# Substitutions in a nanobody against a DUF1653 protein

The target was a DUF1653 domain-containing protein from Adhaeribacter: MTLYNFNKGSHQERTILIGQHGTFLADRPGNQYRVCLYHMGEFYAEAYYQVKNNRLELVRGFKNQEFLEPYLDKIILPDIC

The starting nanobody was: QVQLQESGGGLVQPGGSLRLSCAASGTLASIDLLGWYRQAPGKERELVASIDSDDNTLYAESVEGRFTISRDNVKNTLYLQMNSLKPEDTAMYYCRDIYSGSWGQGTQVTVSS

Predicted complex (target, then binder):
């Protein structure tokens, strides 16, 4: 599955695809959101849940690593001595 | 803090077109995720379209194929081209920096015969 095809789907289709193929990596607070980050193989996806009602407002895919920067200190990596 | 100001709203007949503009006080290219929202009377604000700094775009199902989000980083402006307007599109339209939560003041779009 490519980023292009993921983003061309509907909101409902992207929501289903995260459930089927996504591996949870981290979450972060956003303004009025809880934002969940998923690994989708060749790309990443974010799911934006409204804090007030837990409604999933936006599911978006991306490849640009700059969008990972808010999560970098939240992703747990194995220590290697 | 980016300040946002919408313009381009108005009264239009069904089937008509409008182009909304959102001027930013800061550098638009540095904003990671932008969106257009709308709020009809008695309803909550809903996301209509979003665009990220890599130009990945998403649309609500209700506007897919009729609305186009875009940005011009030289003019520092976010746009929403609205075609084939329906009475159901009547709402106050807002641009938003989704990551920071900053809203514009809104511009009214009314679709009526």

The site combined target strands carrying Tyr33, Tyr48 and Glu57 through Arg60 with helical Asn7, Arg14 and Phe67 and the loop residues Asn31 and Asn64. All three binder CDRs and part of the framework touched it. Every structure and binding outcome here was computed, not measured.

Numbering is sequential along each chain, not by an antibody scheme, and residues are the binder's unless assigned to the target. Each variant was made from and compared with the current lead, initially the starting nanobody.

## Leucine 58 to phenylalanine

Leu58, in CDR2, packed against target Asn7, Arg14 and Arg60. The variant was predicted to bind better and became the current lead. The ring lay against target His11, Arg14, Glu57, Leu58 and Val59, probably filling the space between helix and strand more fully.

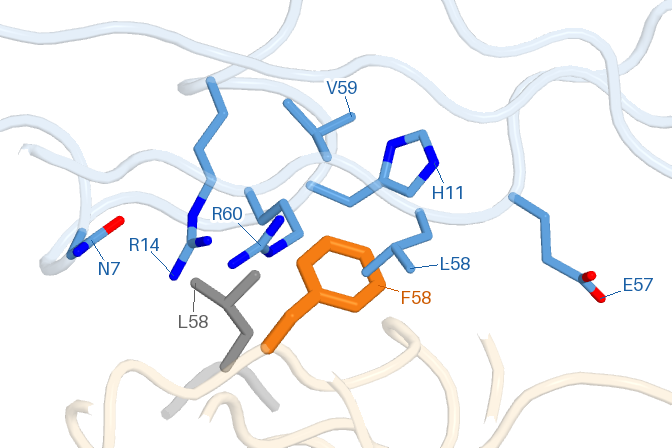
Leucine 58 (gray) to phenylalanine (orange), with target residues including His11, Arg14 and Val59 in blue. Each close-up shows one of several predicted models, with close polar atoms joined by dashes; the discussion ignores those that don't recur across predictions.

## Serine 50 to aspartate

Ser50, in CDR2, only grazed target Leu58. The substitution was predicted to be very harmful, and no reliable complex emerged. Burying a charge beside a leucine may have been too costly.

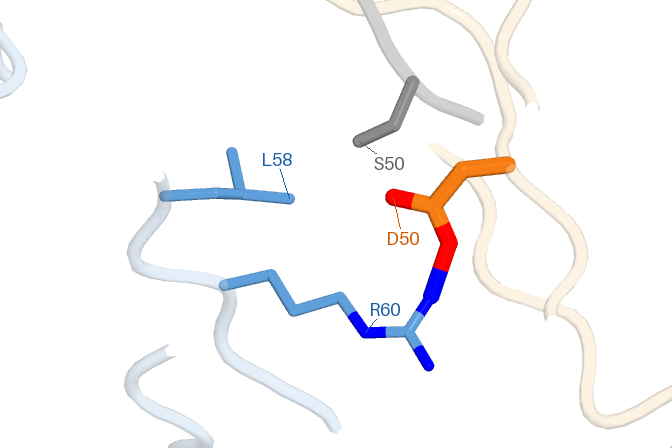
Serine 50 to aspartate, with target Leu58 and Arg60.

## Aspartate 52 to asparagine, serine 100 to methionine

Asp52, in CDR2, formed a salt bridge with target Arg60 and packed on target Phe67; Ser100, in CDR3, brushed target Asn31. Predicted binding was much worse, with no dependable pose. Losing the salt bridge was a plausible cause, though methionine may have contributed.

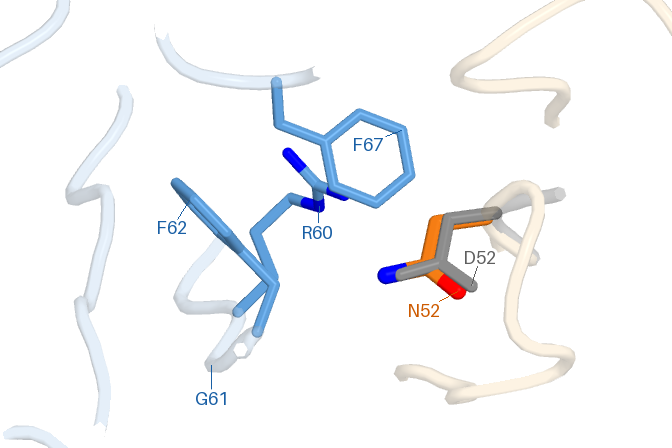
Aspartate 52 to asparagine, overlaid on the lead's pose, with target Arg60 and Phe67.

## Aspartate 54 to glycine

Asp54, in CDR2, hydrogen-bonded to target Asn64. This variant was predicted to bind far worse. Glycine made no steady contact, and Asp52 and Phe58 lost some packing, suggesting that aspartate had helped position the loop.

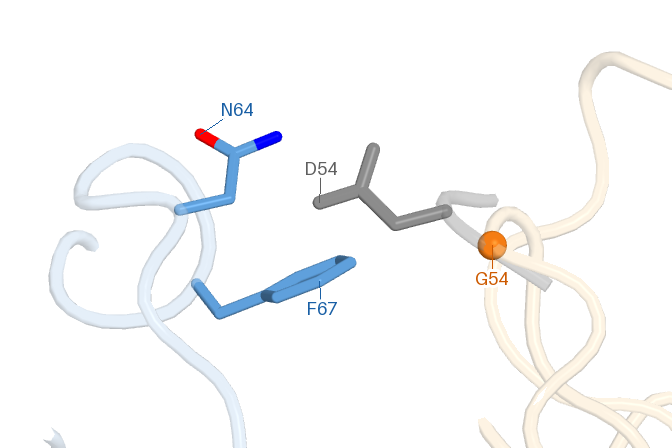
Aspartate 54 to glycine, with target Asn64 and Phe67.

## Leucine 33 to tyrosine, tyrosine 99 to threonine

Leu33, in CDR1, rested on target Tyr48 and Arg60, and Tyr99, in CDR3, hydrogen-bonded to that arginine. The pair was predicted to be severely harmful, leaving the binding mode uncertain. Crowding at 33 or lost reach at 99 could have been responsible.

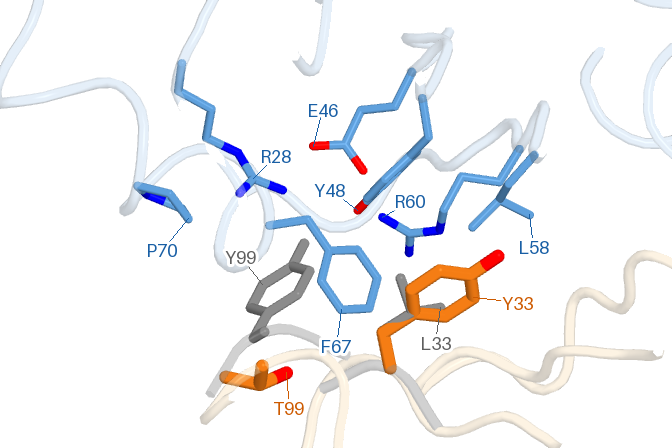
Leucine 33 to tyrosine and tyrosine 99 to threonine, overlaid on the lead's pose, with target Tyr48 and Arg60.

## Aspartate 52 to methionine, aspartate 54 to glutamine

These aspartates engaged target Arg60, Phe67 and Asn64. Much worse binding was predicted, and the nanobody could not be reliably placed. Two longer, neutral side chains probably disrupted CDR2's polar contacts, but their effects were inseparable.

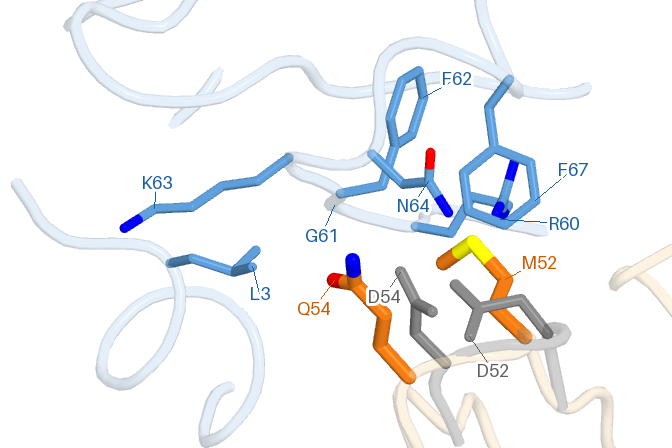
Aspartate 52 to methionine and aspartate 54 to glutamine, overlaid on the lead's pose, with target Arg60 and Asn64.

## Arginine 96 to lysine, glycine 101 to leucine

In CDR3, Arg96 hydrogen-bonded to target Gln32, while Gly101 scarcely reached target Asn31. The variant was predicted to bind worse. Leucine packed on target Asn31, but lysine only skimmed target Gln32, and CDR2 lost hydrogen bonds to target Asn7 and Arg14. The new contacts apparently did not compensate.

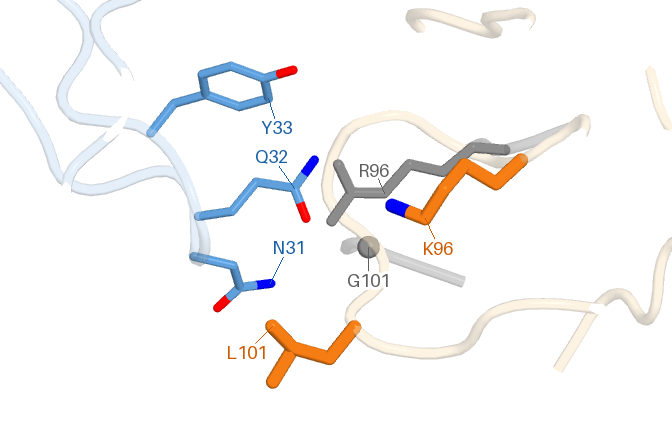
Arginine 96 to lysine and glycine 101 to leucine, with target Asn31 and Gln32.

## Phenylalanine 58 to tyrosine, glycine 101 to aspartate

Phe58 sat between the target's helix and strand, and Gly101 lay at the edge of target Asn31. Together the substitutions were predicted to be helpful, and both entered the current lead. Tyrosine kept the ring's packing and added hydrogen bonds to target His11 and the target Glu57 backbone; aspartate packed on target Asn31. Either could have supplied the gain.

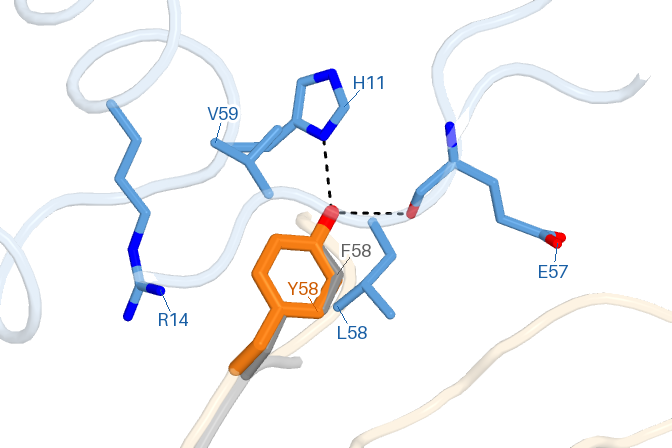
Phenylalanine 58 to tyrosine, with target His11, Arg14 and Glu57.

## Tyrosine 58 to phenylalanine, tyrosine 99 to phenylalanine

Tyr58 made those two hydrogen bonds, while Tyr99 now bonded through its backbone to target Asn31. Removing both hydroxyls was predicted to be very harmful. Phe99 kept its backbone bond, but Phe58 lost both hydrogen bonds and its packing on target Arg14 and Val59, perhaps reflecting poorer seating.

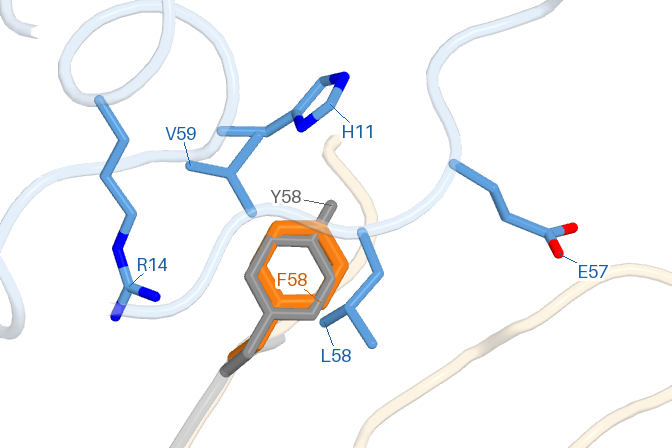
Tyrosine 58 to phenylalanine, with target His11, Arg14 and Val59.

## Aspartate 32 to asparagine, serine 53 to aspartate

Asp32, in CDR1, packed on target Phe67, which Ser53, in CDR2, touched lightly. The variant was predicted to bind much worse. Asp53 packed on that ring as Asn32 withdrew, and Asp54 lost target Asn64. Three consecutive aspartates may have strained CDR2.

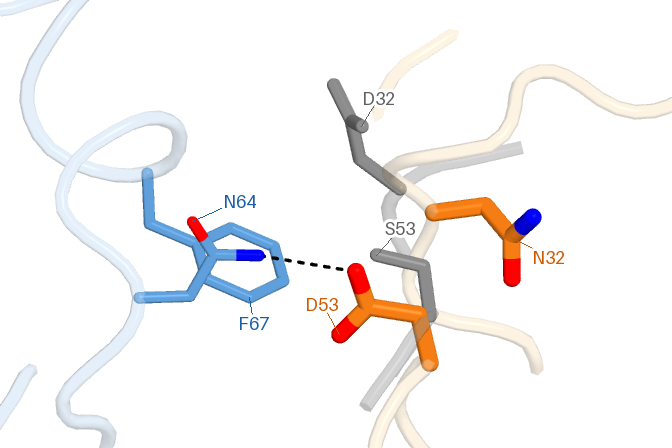
Aspartate 32 to asparagine and serine 53 to aspartate, with target Asn64 and Phe67.

## Aspartate 52 to glycine

Asp52 still paired with target Arg60 and leaned on target Phe67. Replacing it alone was predicted to be severely harmful and gave no credible pose. Every replacement here had removed the negative charge, supporting an anchoring role for the salt bridge.

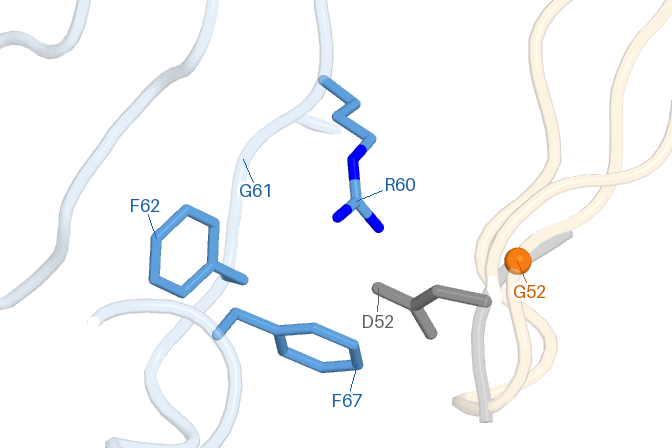
Aspartate 52 to glycine, with target Arg60 and Phe67.

## Asparagine 56 to proline, isoleucine 98 to leucine

Asn56, in CDR2, hydrogen-bonded to target Asn7, and the backbone of Ile98, in CDR3, to target Asn31. Predicted binding was far worse, without a trustworthy complex. Proline lacks hydrogen-bond donors and leucine branches differently, so either loop might have been distorted.

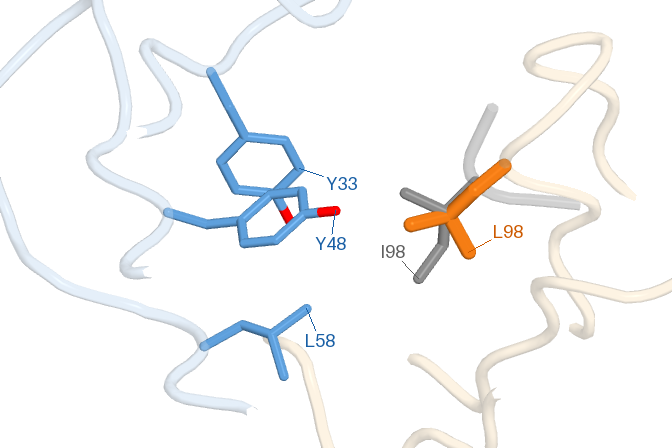
Isoleucine 98 to leucine, overlaid on the lead's pose, with target Tyr33, Tyr48 and Leu58.

## Tyrosine 58 to phenylalanine

Tyr58 combined broad packing with bonds to target His11 and Glu57. The variant was predicted to bind worse. Phenylalanine kept the packing but neither bond, suggesting that the hydroxyl helped in this lead. The larger drop when Tyr99 also changed implicated that residue's hydroxyl too.

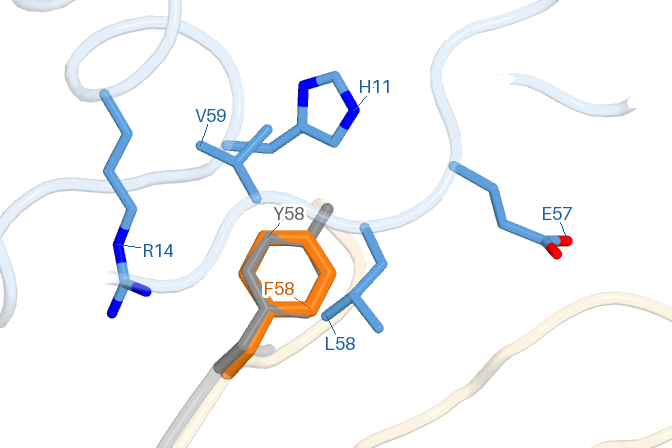
Tyrosine 58 to phenylalanine, with target His11 and Glu57.

## Aspartate 54 to glutamate

Asp54 hydrogen-bonded to and packed on target Asn64. Lengthening it was predicted to be very harmful. Glutamate kept both contacts, so they did not explain the result, although Asp32 came close to the like-charged target Glu66. As with glycine, the loop may have needed aspartate's particular geometry.

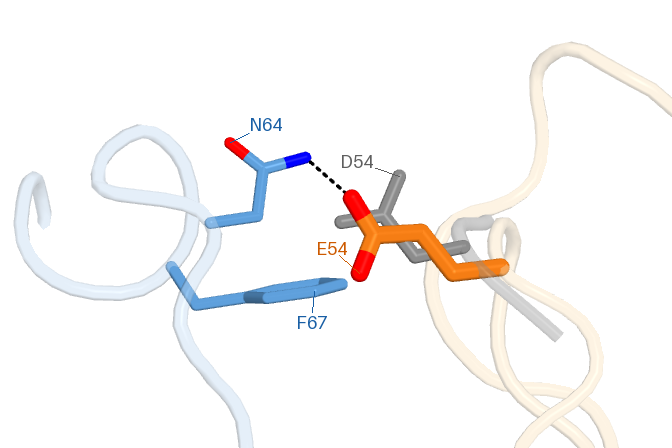
Aspartate 54 to glutamate, with target Asn64 and Phe67.

## Threonine 57 to valine, arginine 96 to tyrosine

Thr57, in CDR2, bonded through its backbone to target Arg14, and Arg96 to target Gln32. The pair was predicted to bind far worse. Valine hardly met target Arg14, tyrosine merely packed on target Gln32, and Asp54 left target Asn64. These lost hydrogen bonds probably outweighed a new salt bridge between Asp32 and target Arg60.

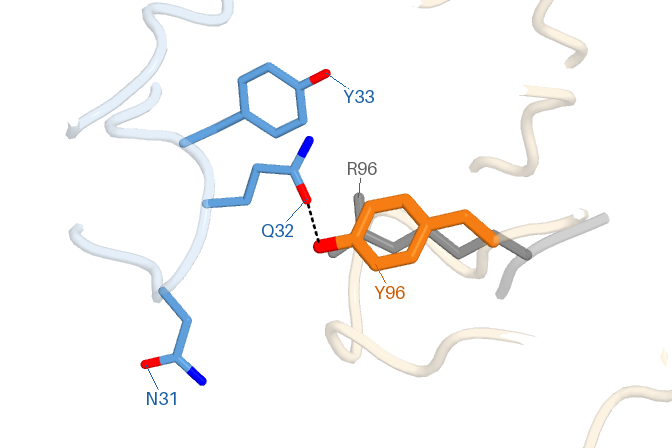
Arginine 96 to tyrosine, with target Asn31, Gln32 and Tyr33.

## Tyrosine 99 to glycine, aspartate 101 to serine

Both residues met target Asn31, Tyr99 by a backbone bond and Asp101 by packing. The substitutions were predicted to be severely harmful, and no convincing pose remained. Smaller side chains may have left CDR3 too flexible.

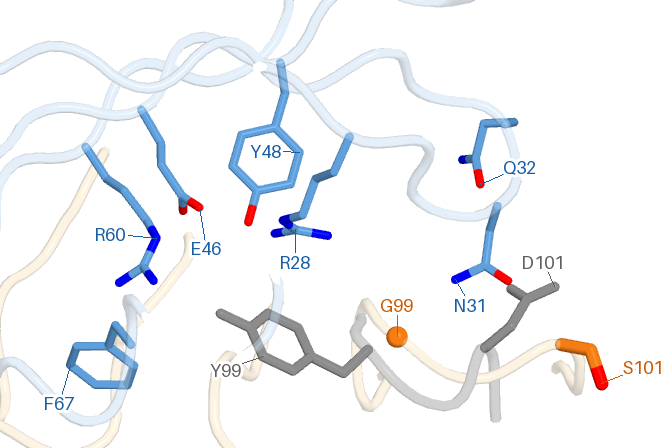
Tyrosine 99 to glycine and aspartate 101 to serine, overlaid on the lead's pose, with target Asn31 and Gln32.

## Isoleucine 31 to valine, tyrosine 58 to phenylalanine

Ile31, in CDR1, had no steady target contact, whereas Tyr58 packed and hydrogen-bonded. This variant was predicted to bind better and became the current lead. Val31 packed on target Glu66 and Phe67, and Tyr99 also reached that ring. Because Phe58 alone had been predicted to be harmful, the gain pointed to valine, whose smaller size perhaps let CDR1 settle against the helix.

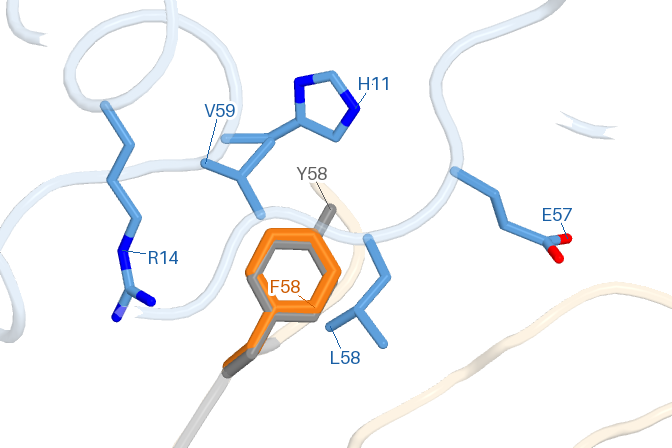
Tyrosine 58 to phenylalanine, with target His11, Arg14 and Glu57.

## Isoleucine 98 to threonine

Ile98 bonded to target Asn31 through its backbone. The variant was predicted to bind much worse and lacked a reliable pose. A backbone contact did not explain this sensitivity; isoleucine's shape and hydrophobicity may have supported CDR3.

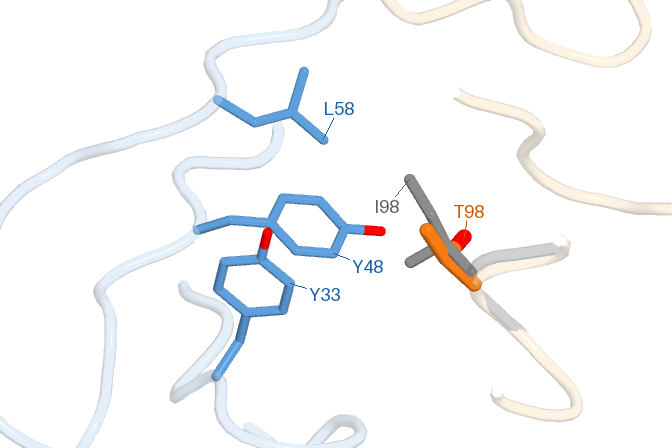
Isoleucine 98 to threonine, overlaid on the lead's pose, with target Tyr33, Tyr48 and Leu58.

## The resulting design

The best design carried isoleucine 31 to valine, leucine 58 to phenylalanine and glycine 101 to aspartate. It was predicted to bind far better than the start, with a confidently modelled interface.

Its sequence was: QVQLQESGGGLVQPGGSLRLSCAASGTLASVDLLGWYRQAPGKERELVASIDSDDNTFYAESVEGRFTISRDNVKNTLYLQMNSLKPEDTAMYYCRDIYSDSWGQGTQVTVSS

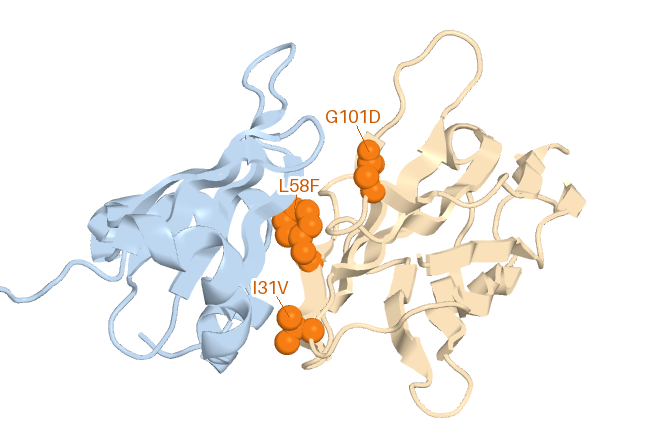
The final complex, target pale blue and binder pale orange, with substituted side chains as orange spheres.

## What the target wants

The predictions favored an aromatic ring at binder position 58, against target His11, Arg14 and Glu57 through Val59. Tyrosine beat phenylalanine in direct comparison but was never tried with Val31. They also favored aspartate at 52 for target Arg60, aspartate at 54 for target Asn64, and compact valine at 31 against target Glu66 and Phe67.

In CDR3, they favored isoleucine at 98 and tyrosine at 99, whose backbones bonded to target Asn31. Leu33, Asn56, Thr57, Arg96 and Asp101 also made contacts, but were changed only in pairs, leaving their individual value uncertain.

The predictions argued against aspartate at 50, removing the charge at 52, shortening or lengthening the side chain at 54, and polar threonine at 98.